The target is a FISUMP domain-containing protein from Fibrobacter, possibly a single domain of it: GRLYNFENAKKACLEGFHMPTKAEWNELLAFAGKEKQVGTVLKAGYGWDPIKGTNNYGNGKDELGFGAKAGGAHFAKSDVPLKERKFEAAGQKAFFWTAEGEVLVFFHDKDIAKFEKFNPEYGASLRCIKD

The starting binder is an antibody Fv with a heavy and a light chain: VH: EVQLQQSGAELVRAGSSVKMSCKASGYFFTGVIMNWVKQRPGQGLEWIGYIKPIFDEAKYNEKFKGKTTLTVDKSSSTAYMQLRSLTSEDSAVYFCARTRPIMFRKREDYWGQGTTLTVSS VL: DIQMTQTTSSLSASLGDRVTISCRASQDVDDTLNWYQQKPDGTVSLLIYYASRLYSGVPSRFSGSGSGTDYSLTISNLEQEDIATYFCQQRNSVPYTFGGGTKLEIK

A model of the two together, with the target as the first chain:
Amino acid sequence: GRLYNFENAKKACLEGFHMPTKAEWNELLAFAGKEKQVGTVLKAGYGWDPIKGTNNYGNGKDELGFGAKAGGAHFAKSDVPLKERKFEAAGQKAFFWTAEGEVLVFFHDKDIAKFEKFNPEYGASLRCIKD
Amino acid sequence: EVQLQQSGAELVRAGSSVKMSCKASGYFFTGVIMNWVKQRPGQGLEWIGYIKPIFDEAKYNEKFKGKTTLTVDKSSSTAYMQLRSLTSEDSAVYFCARTRPIMFRKREDYWGQGTTLTVSS
Amino acid sequence: DIQMTQTTSSLSASLGDRVTISCRASQDVDDTLNWYQQKPDGTVSLLIYYASRLYSGVPSRFSGSGSGTDYSLTISNLEQEDIATYFCQQRNSVPYTFGGGTKLEIK
């Protein structure tokens, strides 16, 4: 999917939809399972990079149809050198905006998800949900 | 609009078992959690446990482990609660309550009308 | 287990009044707190989730506030249909415990 900076993410959902809050994300995480298996349940079954030092891909099982894709992030403003303005962590991580301006992060090599602070000018994935 | 229809009132003897049902008017969706709640007169609400139909996964309040078995029949959109080794302390109204996290679609929270259980000695 | 305390077991108020019902948790519940209304006929419905989010279809005269261990439900401009018992519930950790309830009567 497309990556958005925070200001664009706040405006991107169609009428009748909104960007999820941390509380709404936490409800999904609690449903998906215990603290150590949410990645397996929620990650897409494809598109995640191999786990270093193994023959295994970091794909999840997508057991709930959420299908988190390893879309990575865009870490730099337009005035940063082009080499520094790359789609970091594609295949390795998924970053999803929360309404509070943090991101929820999934990992190819870990079975957790966690909230992290994120520069609002960086690009991250947006998942709109129905009001 | 989802409705939850619970089975009728039960009068049973101490020591026996009872199985009560909670039927959803639609089908179970991904992300549904069916909770069960006990209410004794004058004692408020007490959470018994939940079941997640997609995983066939139940979790219980420790107080009710051993007393209670939660199951589902997805084809009939019906959740069941069995109580065993009944005593007068089990006399109560029992509710089923369906929730669905907003991330799966929109938030749902619906309660059934309750099933009254009376345990006689 | 997290204990939920509603110290006021009953309230009496007049139509049009504003009332506040308190709920205290024995430990921080990280705003994972619901408020429910139980009508005299036994019908239970959700009013507020995540401490302050109004459930769809619930009148805006209901509001929730608080954080940490201390939470409140406020009902403004009381109406006849607000005669009910109100329960808080934490969903932070299993078992998902309820408060003892606060019965609201209208004079």

The site combines a helical stretch of the target, running through A23, E24, W25, E27, L28 and F31, with loop residues including P20, E63, L64 and I129. At the start, heavy I33, K52, I54 and F55 gather around target F31, while heavy CDR-H3 lies along the helix. Heavy R107 forms a salt bridge with target E27, light R53 forms another with target E24, and light Y50 rests against target A23.

Every structure and outcome here comes from computation, so any statement about binding is a prediction with no measurement behind it. Residues are numbered sequentially along each chain, not by an antibody scheme. Each step is compared with the parent, the best design up to that point.

## Step 1: heavy 103

Replacing M with F at heavy position 103, in CDR-H3, ranks better. The methionine sits among target P20, E24, W25, L28 and I129, and the phenylalanine meets the same residues. The gain may therefore lie in the quality of the fit, with a broad, rigid ring filling this largely nonpolar pocket better than a flexible chain. F103 is carried forward.

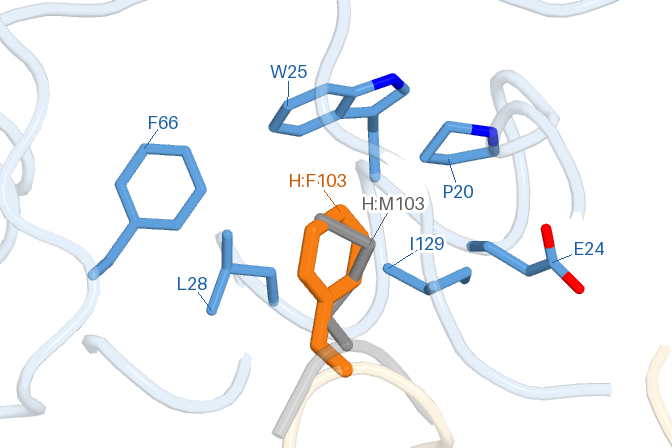
M to F at heavy 103, with the old side chain in gray, the new one in orange, and target P20, E24, W25, L28, F66 and I129 in blue. These views use one predicted model apiece and draw its polar contacts as dashes; the text counts only contacts that most of the models share.

## Step 2: heavy 31

G to K at heavy position 31, in CDR-H1, is predicted to be beneficial. Glycine only grazes target F31, whereas lysine lies against target L64 and hydrogen-bonds to its backbone. A long chain ending in a donor suits a spot offering both a nonpolar side chain and a backbone carbonyl. Elsewhere, light Y50 gains contact with target E24 and a hydrogen bond to E27, which may also contribute. K31 joins the parent.

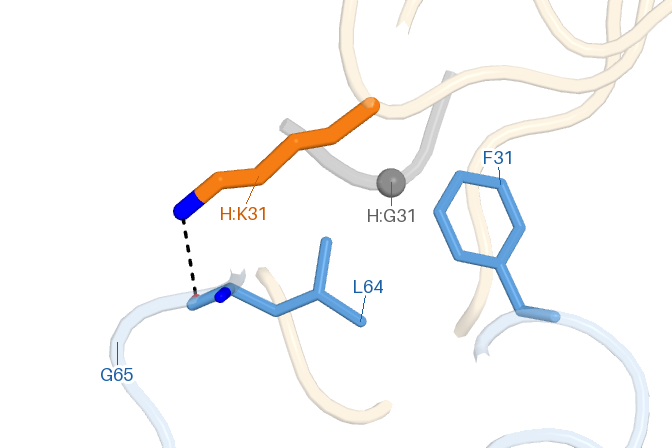
G to K at heavy 31, beside target F31, L64 and G65.

## Step 3: heavy 32 and light 50

V to F at heavy position 32, together with Y to H at light position 50, ranks far worse. Heavy 32 is marginal to target F31 with either side chain. In CDR-L2, histidine keeps the tyrosine's contacts with target A23 and E24 but loses the hydrogen bond to E27, perhaps because it is too short. That is the visible loss, although a bulky ring at heavy 32 could also strain CDR-H1. The parent stays.

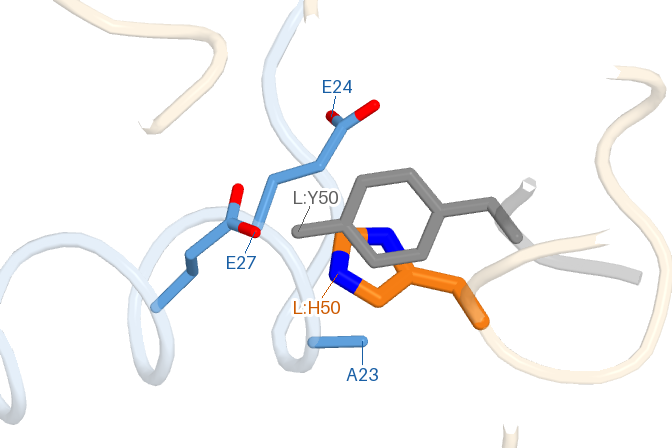
Y to H at light 50, with target A23, E24 and E27.

## Step 4: heavy 30

T to N at heavy position 30 is predicted to be neutral. Both small polar residues sit at the rim of the interface and only brush target F31, so there seems little to gain or lose. The parent keeps its threonine.

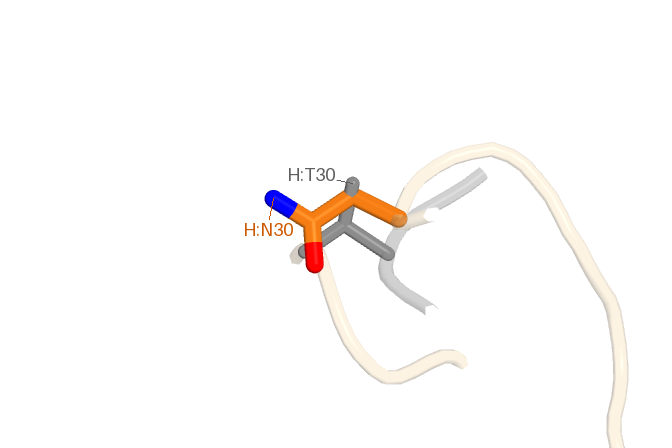
T to N at heavy 30, with no target residue near enough to be drawn.

## Step 5: heavy 30 and 55

Pairing T to F at heavy position 30 with F to V at heavy position 55 is predicted to be strongly deleterious. The complex can no longer be modelled with confidence, so only the old contacts are informative. In the parent, heavy F55 of CDR-H2 covers target F31, A32, V41 and L64, a hydrophobic patch that valine is probably too small to span. The new ring at heavy 30 may do harm of its own, and neither replacement is kept.

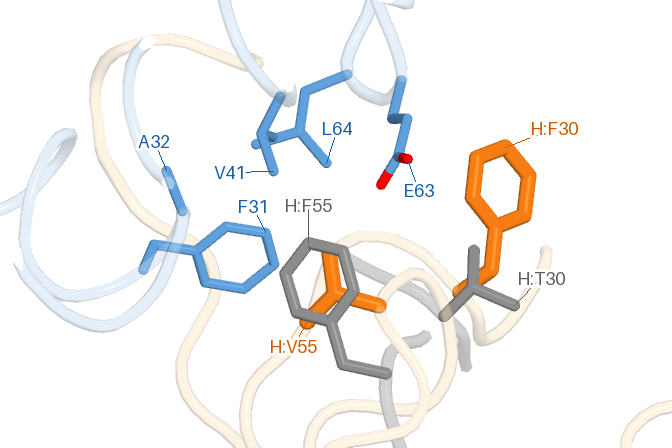
F to V at heavy 55 and T to F at heavy 30, with target F31, A32, V41, E63 and L64.

## Step 6: heavy 32, 52 and 107

This step makes V to L at heavy position 32, K to L at heavy 52 and R to H at heavy 107, and it ranks far below the parent. No reliable binding arrangement emerges. In the parent, heavy K52 leans on target F31 and hydrogen-bonds to the backbone of A30 and F31, while heavy R107 pairs with target E27. Leucine cannot donate those bonds, and histidine is shorter than arginine and mostly uncharged. Either loss could matter, as could the change at peripheral heavy 32. All are discarded.

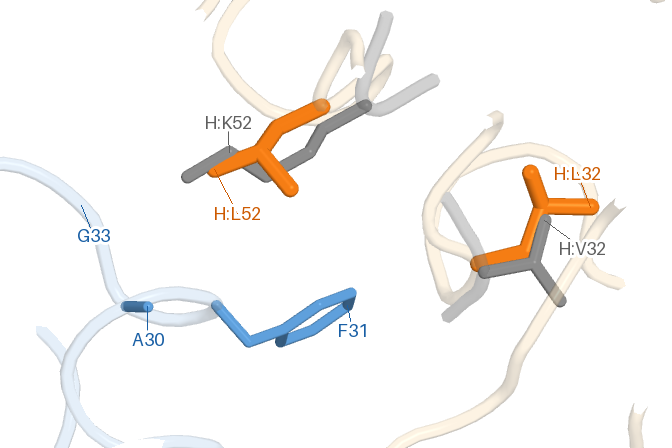
K to L at heavy 52 and V to L at heavy 32, near target A30, F31 and G33.

## Step 7: heavy 32 and light 53

With V to I at heavy position 32 and R to Y at light position 53, the design ranks worse. Heavy 32 remains marginal. Light 53 gives up its salt bridge with target E24 for faint contact with T21 and E100, and light Y50 loses its hold on E24 and E27. New contacts from heavy F55 to target E63 and from heavy I102 to target I129 do not compensate. The acidic side of the helix likely prefers a positive partner, though the replacements are not tested apart. The parent is unchanged.

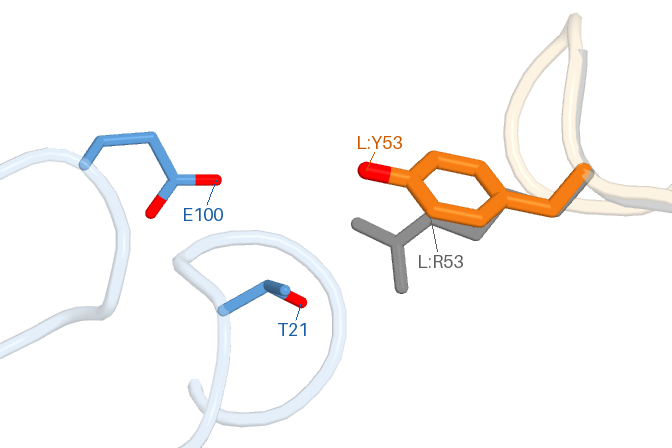
R to Y at light 53, with the old binder laid onto the new pose and target T21 and E100 drawn.

## Step 8: heavy 30 and 31

T to L at heavy position 30 plus K to D at heavy position 31 is predicted to be deleterious. Leucine stays as peripheral as threonine. Aspartate, short and unable to donate to a carbonyl, loses the lysine's hydrogen bond and contact with target L64, a reading that agrees with step 2. The hydrophobic contacts also shuffle: heavy I102 gains target L28, F31 and L64, while heavy F55 loses L64 and heavy F104 loses F31. T30 and K31 remain.

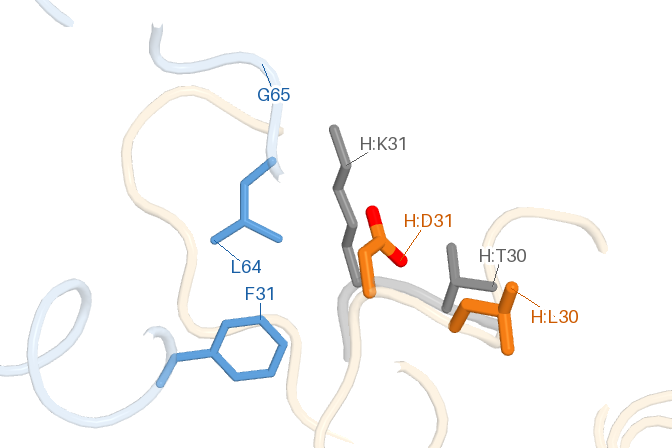
K to D at heavy 31 and T to L at heavy 30, with target F31, L64 and G65.

## Step 9: heavy 52

On its own, K to W at heavy position 52 ranks far worse. The model finds no convincing placement for the binder. The lysine's amine reaches the backbone of target A30 and F31 near the end of the helix, where free carbonyls welcome a positive donor. Tryptophan probably cannot reproduce this and may also crowd the spot. Lysine stays.

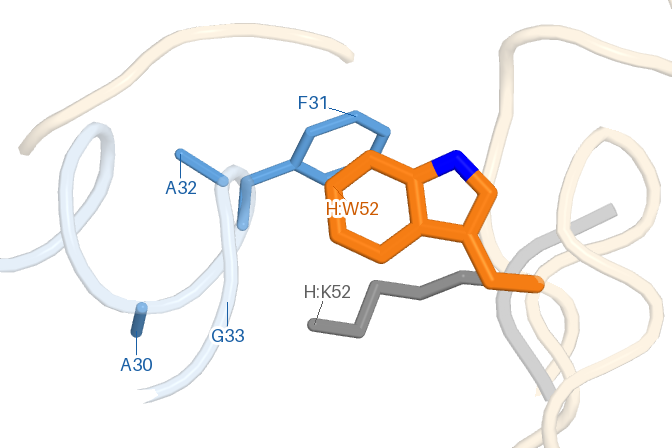
K to W at heavy 52, with the variant laid onto the parent's pose beside target A30, F31, A32 and G33.

## Step 10: heavy 102, 103 and 107

I to L at heavy position 102, F to S at heavy 103 and R to P at heavy 107 are together predicted to be highly deleterious. The resulting complex is too uncertain to read. In the parent, I102 makes only slight contact, but F103 fills the pocket described in step 1, also reaching target F66. Serine would leave that space mostly empty, while proline would remove the salt bridge to target E27 and could bend CDR-H3. The blame cannot be divided, and none is retained.

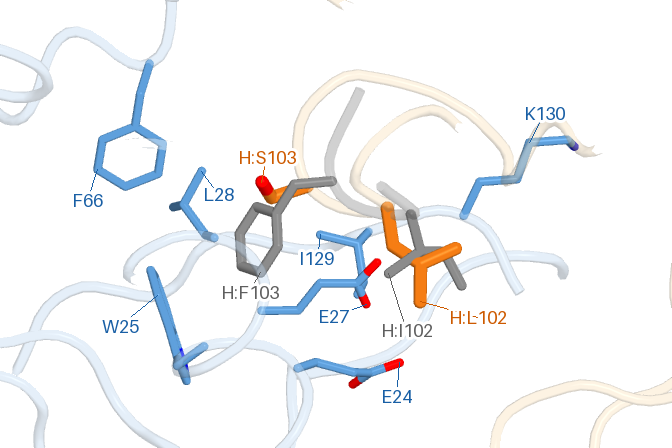
F to S at heavy 103 and I to L at heavy 102, with target E24, W25, E27, L28, F66, I129 and K130.

## Step 11: heavy 31, 52 and 54

Combining K to R at heavy position 31, K to A at heavy 52 and I to V at heavy 54 ranks far worse. Arginine preserves the hydrogen bond to the backbone of target L64, though not the close packing. Valine contacts target L64 where isoleucine met F31, and alanine makes no lasting contact at all. Given step 9, losing the backbone bonds of heavy K52 is the likeliest cause, but the other replacements may add to it. The parent stands.

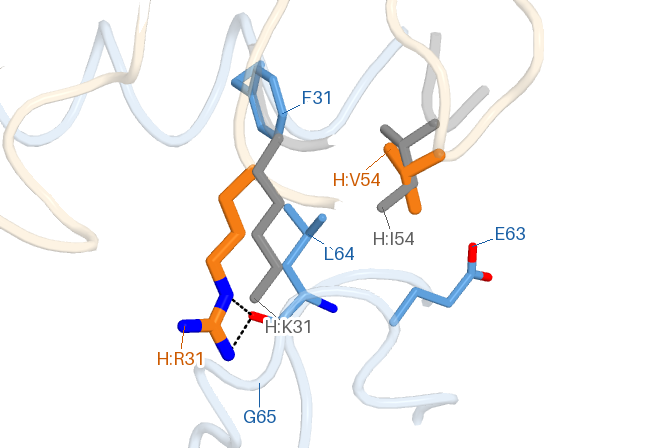
K to R at heavy 31 and I to V at heavy 54, with target F31, E63, L64 and G65.

## Step 12: heavy 55

F to Q at heavy position 55 ranks worse. Glutamine makes a hydrogen bond to the backbone of target A32 but gives up the ring's packing against F31, A32, V41 and L64. Heavy K52 also loses its bond to target A30. A polar contact appears to be poor payment for uncovering this hydrophobic patch, and F55 is retained.

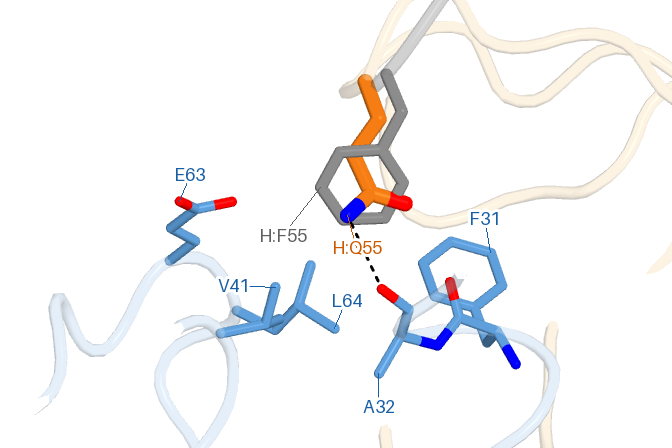
F to Q at heavy 55, with target F31, A32, V41, E63 and L64.

## Step 13: heavy 103

The prediction for F to Y at heavy position 103 is deleterious. Tyrosine still meets target L28, F66 and I129 and adds a hydrogen bond to R127, but it loses P20, E24 and W25. Accommodating the hydroxyl seems to shift the ring away from a side of the pocket that both methionine and phenylalanine reach. The parent keeps F103.

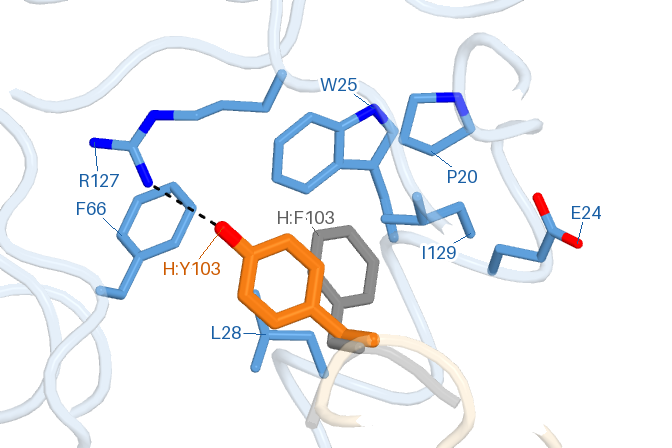
F to Y at heavy 103, with target P20, E24, W25, L28, F66, R127 and I129.

## Step 14: heavy 33 and 102

I to L at heavy position 33, made with I to V at heavy position 102, ranks better. Leucine sits against target F31 as isoleucine does. In CDR-H3, isoleucine only skims target E24, E27, I129 and K130, whereas valine settles against E24. Heavy F55 also gains contact with target E63. These small changes in hydrophobic shape may seat the loops more snugly, but neither can be credited alone. Both go forward.

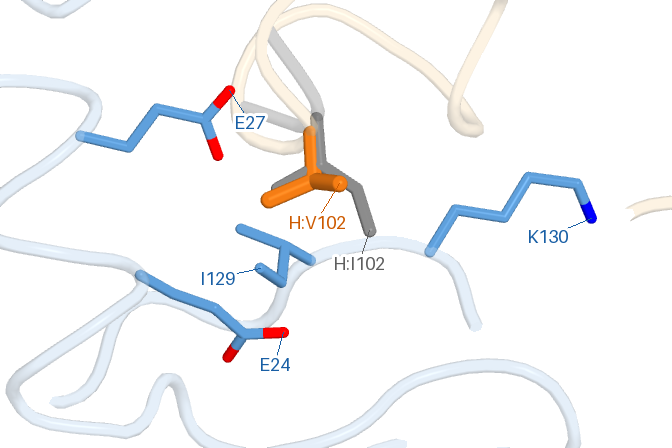
I to V at heavy 102, with target E24, E27, I129 and K130.

## Step 15: heavy 105 and 106, light 94

R to G at heavy position 105, K to P at heavy 106 and V to L at light 94 are jointly predicted to be beneficial. Neither heavy 105 nor light 94, in CDR-L3, engages the target consistently before or after. At heavy 106, a glancing contact with target D131 gives way to proline resting against K130, and the backbone of heavy V102 gains a hydrogen bond to target E27. Glycine and proline may favor a turn that positions CDR-H3 well, and removing positive charge near target K130 could help too. The individual contributions are unknown, and all three enter the parent.

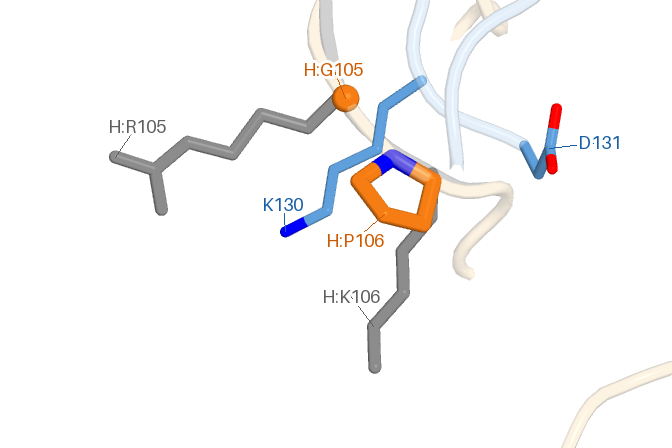
K to P at heavy 106 and R to G at heavy 105, with target K130 and D131.

## Step 16: heavy 106

P to Y at heavy position 106 ranks far worse. Tyrosine hardly reaches target K130, and the backbone bond from heavy V102 to target E27 disappears, while light R53 gains a hydrogen bond to target H18. That backbone bond is also absent with lysine at heavy 106, which suggests that proline helps shape the loop to form it. The contacts alone do not fully explain the size of the drop. P106 stays.

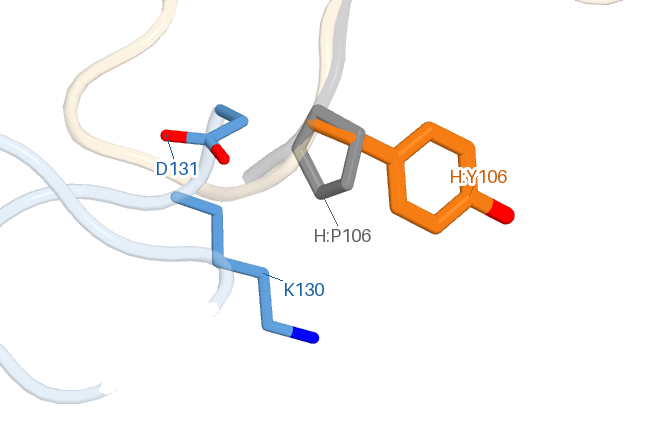
P to Y at heavy 106, with target K130 and D131.

## The resulting design

The best design is the one from step 15: VH: EVQLQQSGAELVRAGSSVKMSCKASGYFFTKVLMNWVKQRPGQGLEWIGYIKPIFDEAKYNEKFKGKTTLTVDKSSSTAYMQLRSLTSEDSAVYFCARTRPVFFGPREDYWGQGTTLTVSS VL: DIQMTQTTSSLSASLGDRVTISCRASQDVDDTLNWYQQKPDGTVSLLIYYASRLYSGVPSRFSGSGSGTDYSLTISNLEQEDIATYFCQQRNSLPYTFGGGTKLEIK

It carries heavy K31, L33, V102, F103, G105 and P106, along with light L94. It ranks far better than the starting antibody, and its interface is predicted with confidence.

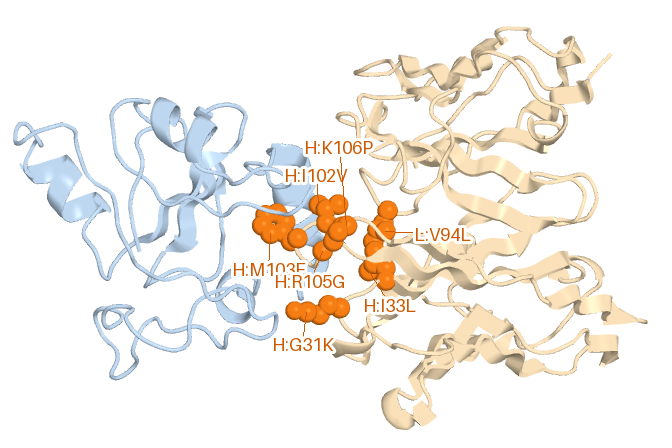
The final complex, with the target in pale blue, the binder in pale orange and the side chains that differ from the start as orange spheres.

## What the target wants

The predictions favor nonpolar cover for two neighboring surfaces. The pocket formed by target P20, E24, W25, L28, F66 and I129 takes phenylalanine at heavy 103 in preference to methionine or tyrosine. The surface around target F31 and L64 is covered by heavy L33, I54, F55, P101 and F104. Of these, only heavy 55 is tested alone, and there the ring outranks glutamine.

Around these surfaces, the favored side chains are long hydrogen-bond donors. Lysine at heavy 52 serves the backbone of target A30 and F31, and every design without it ranks far worse. Lysine at heavy 31 serves the backbone of target L64. The acidic target residues E24 and E27 are met by light R53, light Y50 and heavy R107, which look worth keeping, although each is replaced only alongside other changes. In CDR-H3, the predictions favor a compact valine at heavy 102 and glycine followed by proline at heavy 105 and 106, with the proline the best supported.

They disfavor large aromatics at heavy 52 and 106, and trading hydrophobic packing for a new hydrogen bond at heavy 55 or 103. Heavy 30 and 32 stay at the rim and show no gain from any replacement tried.